# Side-chain replacements in a minibinder against a CDGSH iron-sulfur domain protein

A site made mostly of strands and loops poses a mixed chemical problem: a binder must cover nonpolar side chains while finding partners for the backbone groups and charges that it shields from water. The site considered here belonged to a bacterial CDGSH iron-sulfur domain-containing protein, and the binder was a 91-residue minibinder. All structures and effects on binding came from computation rather than measurement.

Target sequence: MLPVASHRAKPTTHREGSRVDKPTITPKTNGPYIIQGPVRLVDPEGKEFPAKGDVIALCRCGQSSNKPFCDGTHGKVGFQSTCKAP

Starting binder sequence: GDDDDEDEPPLSDQLVDMLGKMSAKTAKKAKKKAEEEAKTDPAAAKLAKALKALVKAKKKGNKKDVKAALKALKKIRGKNVQKILIDAIDW

A model of the two together, with the target as the first chain:
């Protein structure tokens, strides 16, 4: 006979004064998405890309030869885009 | 306060390698911005110096000196310095 457990798992609150810092994603004017901080970058099947370091630059212009990573092609094609928050 | 990250990481390898592939004009713009930041932030002075070497190497077409400048850039540490470099690049 399994013991009856009458509790539901309570939502775990974060410890006070301790938190996980969120990465920052910035769409650079005329350039890539810049991600600063730790992320997992995965393909559609969940396999991780070999990205190293605290900064990742992702293609925004759609023309990189090394997608999803920026390779500088945005400058060559004259990509123009400004993203502003409301 | 909550700043427990006293061992700052080096500049990102991708970021530095992209600078290596960028034009001398782009590197020069980044250098000028880093020099301006160095007036109010001493951490930017090391960045500006390394960028100056990179610009010089690119203008001369000296691949060995480009490589050395990139290596020096990869040794620079600081979360604030990485943000300064990202903002200094004219993407």
């Amino acid at each position: 006979m399994l013991p009856v457990a009458s509790h539901r798992a309570k939502p775990t609150t974060h410890r006070e004064g301790s938190r996980v810092d969120k990465p920052t994603i910035t769409p650079k004017t005329n350039g890539p998405y810049i991600i600063q901080g730790p992320v997992r970058l995965v393909d559609p099947e969940g396999k991780e890309f070999p990205a190293k370091g605290d900064v990742i630059a992702l293609c925004r212009c759609g023309q990189s030869s090394n997608k999803p990573f920026c390779d500088g092609t945005h400058g060559k094609v004259g990509f123009q885009s400004t993203c502003k928050a409301p | 306060g909550d700043d427990d990250d006293e061992d700052e990481p080096p500049l990102s390898d991708q970021l530095v390698d992209m600078l290596g592939k960028m034009s001398a004009k782009t590197a020069k713009k980044a250098k000028k911005k880093a020099e301006e930041e160095a007036k109010t932030d001493p951490a930017a002075a090391k960045l500006a110096k390394a960028l100056k070497a990179l610009v010089k190497a690119k203008k001369k077409g000296n691949k060995k000196d480009v490589k050395a400048a990139l290596k020096a850039l990869k040794k620079i540490r600081g979360k604030n310095v990485q943000k300064i470099l990202i903002d200094a690049i004219d993407w």

The target's strands presented nonpolar P32, I34, V55 and A57 alongside K28 and Q36. The starting binder met the site with loop residue S12, Q14 and M18 of helix 1, Q82, I86 and D87 of helix 5, and the terminal W91. Each variant was made from the best design so far, called the template, and all replacements were in the binder.

## I to L at position 86

The predicted binding verdict for I to L at position 86, in helix 5, was essentially no change. Leucine covered target I34, Q36 and V55 as isoleucine had, consistent with their equal size and similar hydrophobicity. Elsewhere, binder W91 gained contact with target H74, while binder D87 lost its salt bridge to target K28. The template was retained.

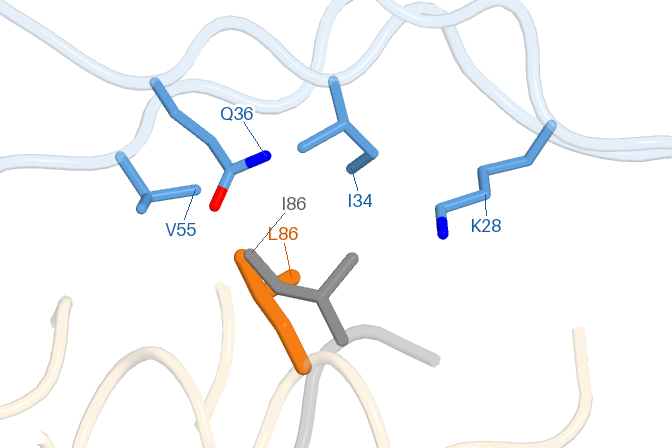
I to L at binder position 86, with the old side chain in gray, the new one in orange and target K28, I34, Q36 and V55 in blue. In every panel, a dashed line is a polar contact in that particular model; a bond that most other predictions lack is treated as absent in the text.

## I to A at position 86, D to S at 87 and W to Y at 91

With I to A at position 86, D to S at 87 and W to Y at 91, computed affinity appeared far lower than the template's. No reliable binding arrangement emerged, and the variant was dropped. The replacements shrank the side chain covering target I34, Q36 and V55, removed the charge facing target K28, and reduced the ring lying on target K28, P32 and I34. Lost nonpolar coverage was a plausible cause, but no single replacement could be blamed.

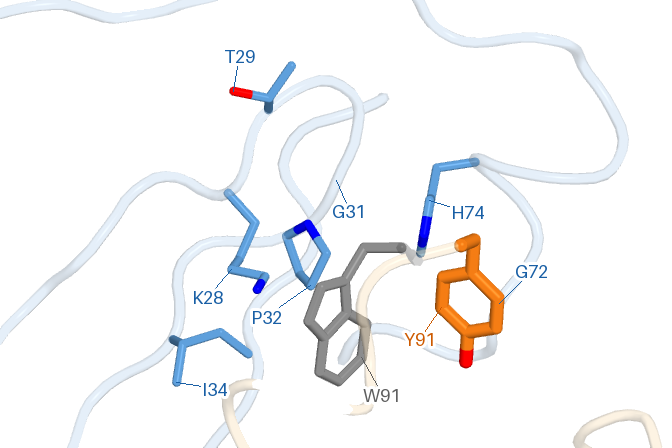
W to Y at binder position 91, with target residues including K28, P32, I34 and H74.

## Q to N at position 82

According to the prediction, the variant with Q to N at position 82 bound better than the template. This helix 5 residue rested against target V55 before and after, and binder W91 gained contact with target H74. Asparagine kept the amide on a side chain one methylene shorter, which may have let the helix settle more comfortably. The variant became the template.

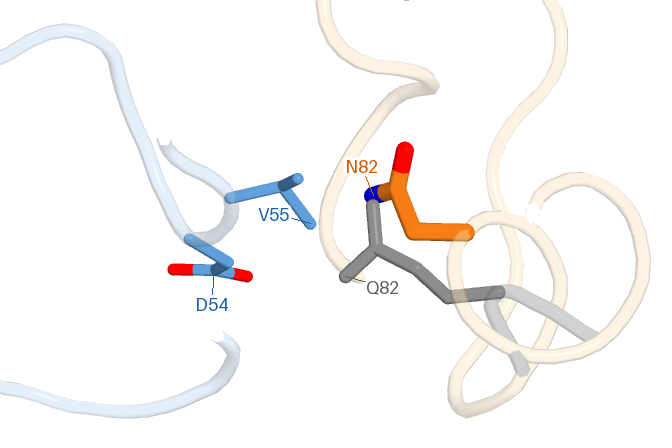
Q to N at binder position 82, with target D54 and V55.

## Q to L at position 14

Replacing Q with L at position 14, in helix 1, was predicted to disfavor binding. In the template, glutamine lay against target A57 and hydrogen-bonded to the backbone of target A57 and C70. Leucine only grazed target V55 and A57, and binder M18 lost contact with target A57 and D71. A hydrocarbon side chain cannot satisfy backbone polar groups, which probably explained the decline. Q14 was kept.

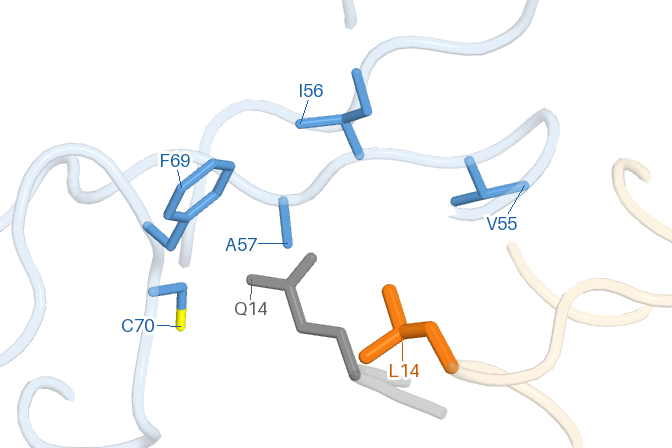
Q to L at binder position 14, with target V55, I56, A57, F69 and C70.

## Q to W at position 14 and D to W at 87

Against the template, Q to W at position 14 with D to W at 87 was expected to lose heavily on binding. The variant could not be placed on the target with confidence and was discarded. Bulky indoles had replaced both the amide that bonded to the backbone of target A57 and C70 and the carboxylate paired with target K28. Crowding or lost polar pairing at either position could have been responsible.

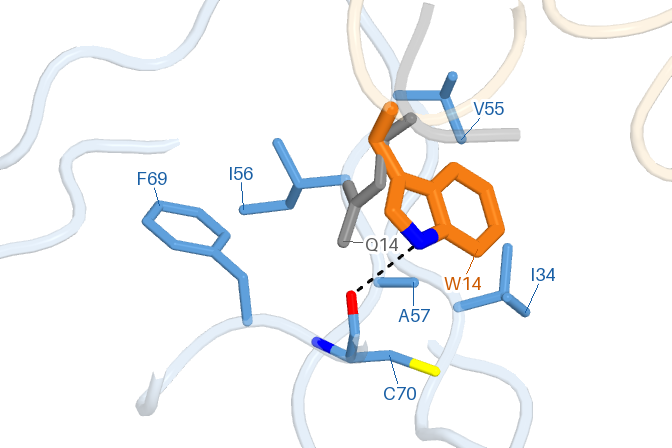
Q to W at binder position 14, with target residues including V55, A57, F69 and C70.

## I to E at position 86

For I to E at position 86, the computed verdict was that binding held about steady. Glutamate kept contact with target I34, gave up target Q36 and V55, and formed a salt bridge with target K28. Among other shifts, binder P9 and N82 engaged target D54, while binder W91 no longer leaned on target H74. New polar interactions may have offset the lost nonpolar contact. The template did not change.

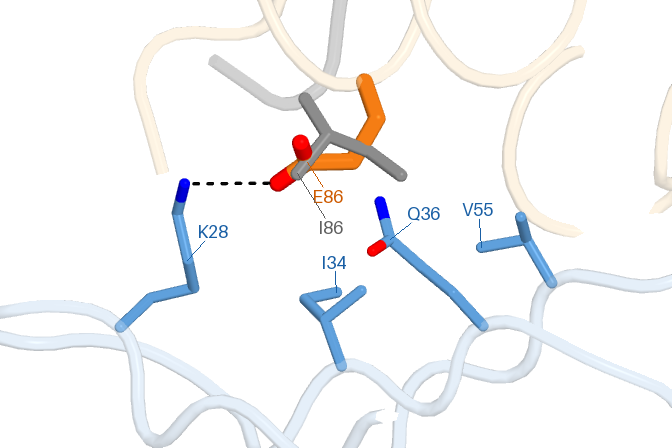
I to E at binder position 86, with target K28, I34, Q36 and V55.

## K to Q at position 83 and D to W at 87

The modelled affinity of the variant with K to Q at position 83 and D to W at 87 seemed far below the template's. Within helix 5, K83 had only brushed target Q36, whereas D87 had paired with target K28. The variant had no dependable bound structure and was set aside. Tryptophan at 87 was a reasonable suspect, having appeared in an earlier steep decline, but it had not been tested alone.

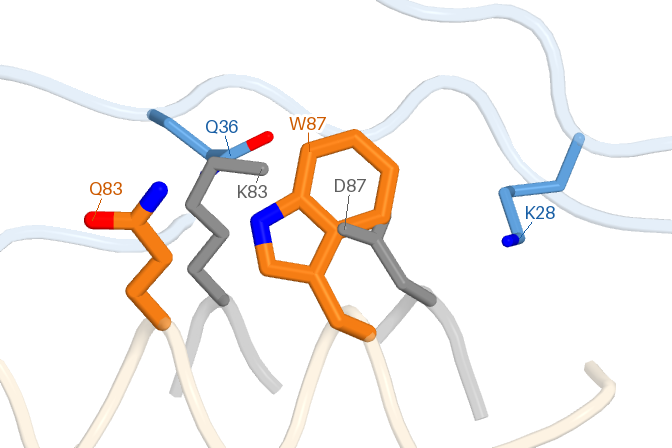
D to W at binder position 87 and K to Q at 83, with target K28 and Q36.

## L to A at position 11, R to P at 77 and I to L at 86

The prediction had the variant with L to A at position 11, R to P at 77 and I to L at 86 binding better than the template. Loop position 11, previously without lasting contact, now lightly touched target K52 and G53. Loop position 77 stayed out of contact, and L86 covered target I34, Q36 and V55.

Binder D13 gained hydrogen bonding to the backbone of target K52, and binder P9 met target D54. In exchange, binder Q14 and M18 no longer packed against target A57, and Q14 lost its bond to target C70. Since leucine at 86 had been neutral in an earlier template, the loop replacements may have mattered more, although neither was isolated. All three were carried forward.

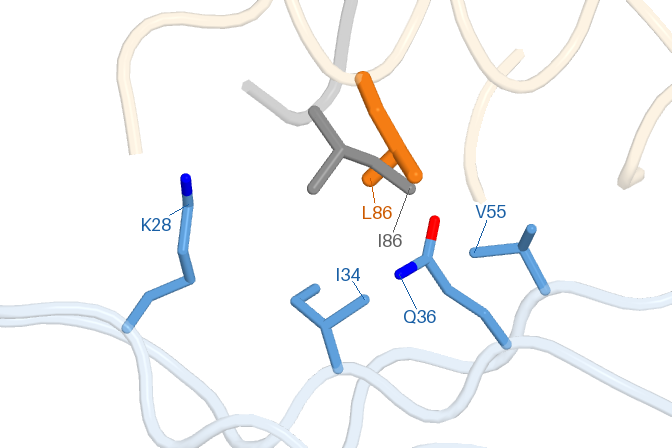
I to L at binder position 86, with target K28, I34, Q36 and V55.

## N to Y at position 82

N to Y at position 82 strongly disfavored binding in the model. Asparagine had sat against target V55, and with tyrosine no trustworthy complex was obtained. Together with the advantage of asparagine over glutamine, this suggested limited room at this point on helix 5. N82 stayed.

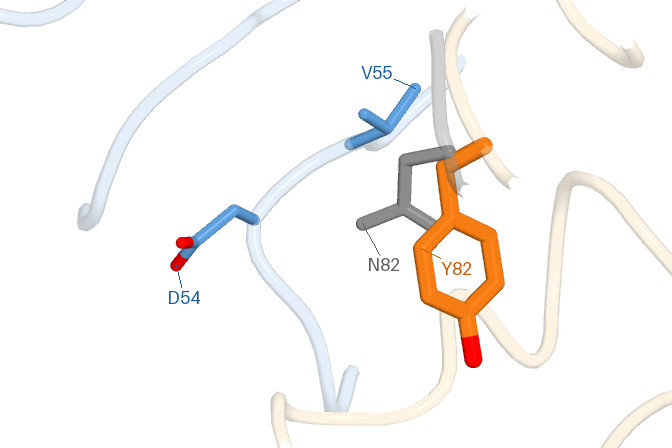
N to Y at binder position 82, with target D54 and V55.

## D to P at position 13, Q to E at 14 and L to P at 15

Set against the template, D to P at position 13, Q to E at 14 and L to P at 15 lost by a wide margin in predicted binding. The original residues had engaged target A51 and K52, target I56, A57 and F69, and target V55, respectively. The variant found no well-defined placement and was rejected. Prolines lack a backbone NH and may have distorted the start of helix 1, while glutamate lacks glutamine's side-chain hydrogen-bond donor. These effects could not be separated.

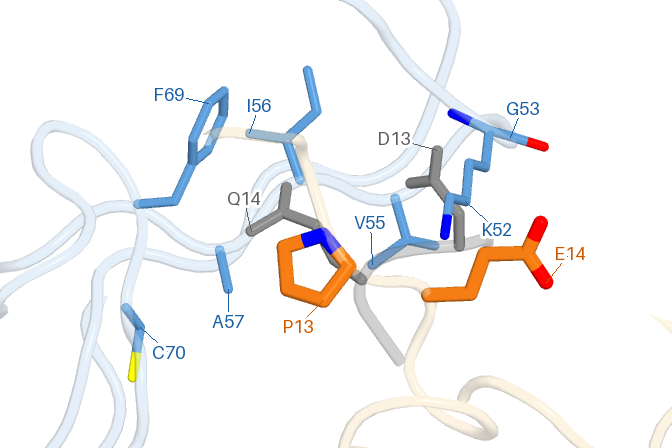
Q to E at binder position 14 and D to P at 13, with target residues including K52, V55, A57 and C70.

## D to N at position 7

The modelled verdict on D to N at position 7 was roughly unchanged binding. Neither residue at this loop position made persistent contact with the target, so its charge apparently mattered little. The replacement was not adopted.

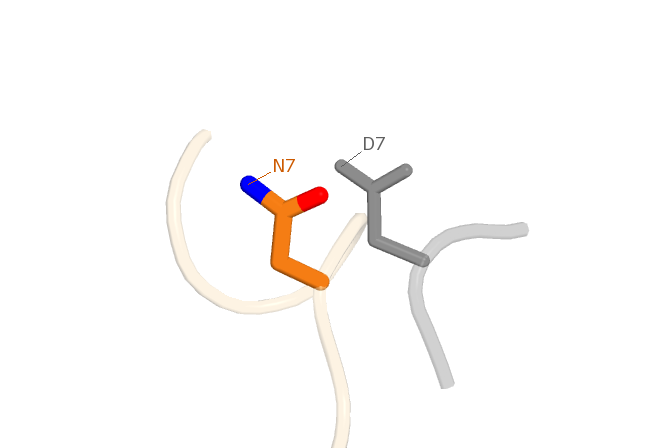
D to N at binder position 7, with no target residue near enough to be drawn.

## A to D at position 11, K to R at 21 and W to F at 91

After A to D at position 11, K to R at 21 and W to F at 91, predicted affinity looked much lower than the template's. Binder A11 had made only glancing contact with target K52 and G53, as had binder K21 with target D71. Binder W91, by contrast, had spread across target K28, P32, I34 and A57. The variant's bound geometry was uncertain, and it was not kept. The smaller ring was a plausible cause, though the other replacements could also have contributed.

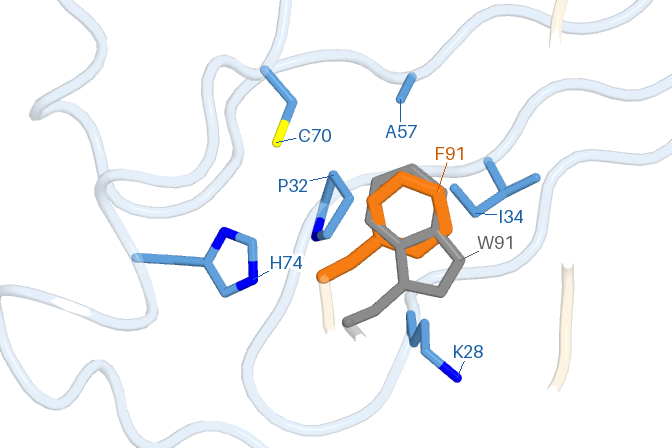
W to F at binder position 91, with target K28, P32, I34, A57, C70 and H74.

## D to Y at position 13

By the prediction, the variant with D to Y at position 13 bound more tightly than the template. Tyrosine preserved the backbone-to-backbone hydrogen bond and the packing with target K52, but not aspartate's side-chain bond to that residue or its contact with target A51. Binder Q14 left target I56 and recovered its packing with target A57 and its bond to target C70. Binder P10 met target G53, while binder M18 withdrew from target C70 and G72. The gain may have come from this reseating, or from an aromatic ring suiting the lysine's aliphatic stem. The variant became the template.

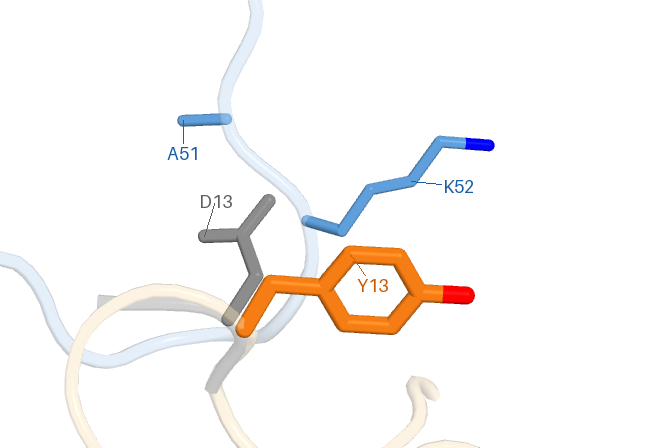
D to Y at binder position 13, with target A51 and K52.

## P to L at position 10

P to L at position 10, in the loop before helix 1, was computed to disfavor binding severely. Proline had rested on target G53, whereas leucine merely skimmed target G53 and D54. Glycine leaves its backbone accessible, and a compact, rigid ring may have fitted there while also restraining the binder's loop. P10 was retained.

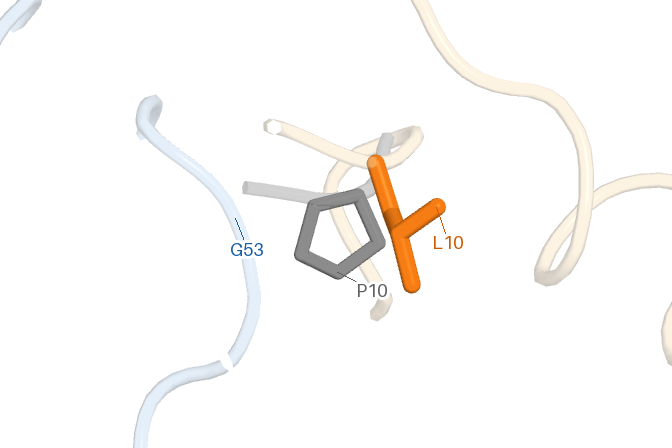
P to L at binder position 10, with target G53.

## S to H at position 12

Compared with the template, S to H at position 12 was expected to lose badly on binding. This loop serine had touched target V55 and hydrogen-bonded to its backbone. The histidine variant yielded no credible bound arrangement, perhaps because an imidazole was too large to stand in for a hydroxyl so near the strand. S12 was kept.

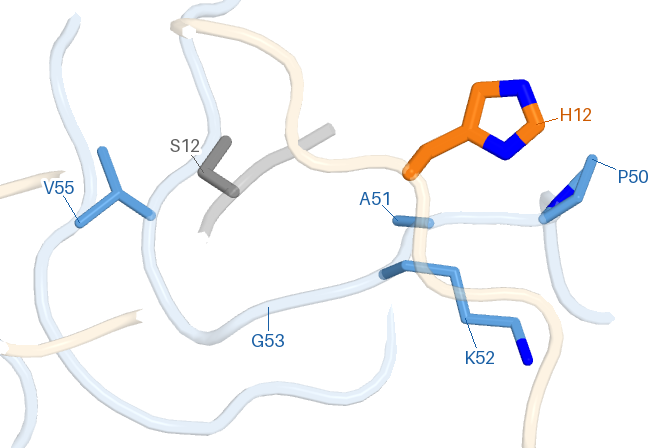
S to H at binder position 12, with the variant laid onto the earlier design's pose beside target P50, A51, K52, G53 and V55.

## L to F at position 86

The predicted verdict for L to F at position 86 was greatly worsened binding. Phenylalanine still reached target I34 and V55 but no longer Q36. Binder S12, L15 and N82 all lost their packing against target V55, although N82 gained a hydrogen bond to target D54. The ring may have wedged neighboring residues away from the strand, as the smaller isoleucine, leucine and glutamate had not. L86 remained.

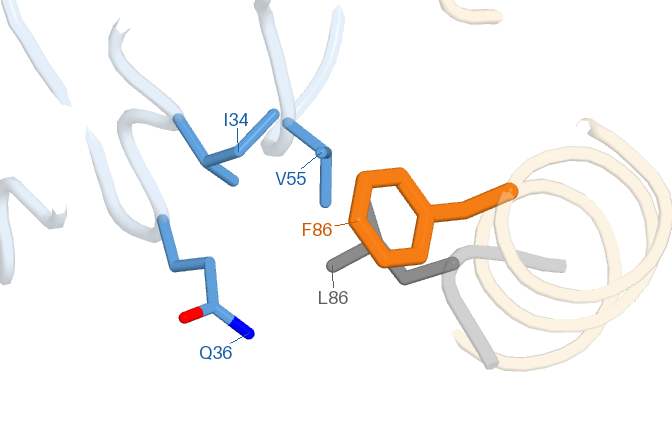
L to F at binder position 86, with target I34, Q36 and V55.

## G to S at position 1 and D to P at 90

With G to S at position 1 and D to P at 90, computed affinity appeared higher than the template's. Neither loop position held a stable target contact before or after, so the contacts did not explain the result. Proline might have restrained the adjacent binder W91, but its effect was not isolated. Both replacements were carried forward.

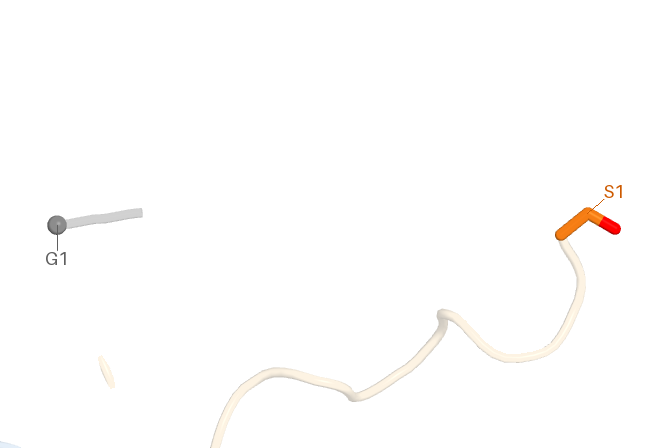
G to S at binder position 1, with the old binder laid onto the new pose and no target residue near enough to be drawn.

## The resulting design and the target's preferences

This last variant was the best overall, with a confidently modelled interface and far better predicted binding than the starting design. It carried G to S at position 1, L to A at 11, D to Y at 13, R to P at 77, Q to N at 82, I to L at 86 and D to P at 90.

Final binder sequence: SDDDDEDEPPASYQLVDMLGKMSAKTAKKAKKKAEEEAKTDPAAAKLAKALKALVKAKKKGNKKDVKAALKALKKIPGKNVNKILLDAIPW

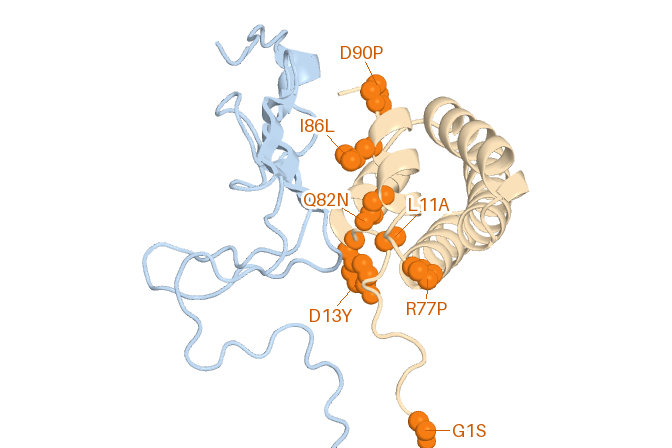
The whole final complex, with the target in pale blue, the binder in pale orange and side chains that differ from the start as orange spheres.

The predictions favored a binder that engaged the target's exposed backbone: proline at 10 against target G53, a small hydroxyl at 12 bonding to target V55, tyrosine at 13 with its backbone paired to target K52, and glutamine at 14 bonding to target A57 and C70. Around target V55 they favored modest side chains, with leucine retained at 15, a short amide at 82, and leucine or isoleucine at 86, where glutamate was also tolerated. Tryptophan at 91 covered the patch around target P32 and I34, although it was never replaced alone.

The predictions argued against bulky rings at binder positions 12, 82 and 86 and against leucine at 10 or 14. With less certainty, because these replacements came in combinations, they also disfavored prolines at 13 and 15, tryptophan at 87 and a smaller ring at 91.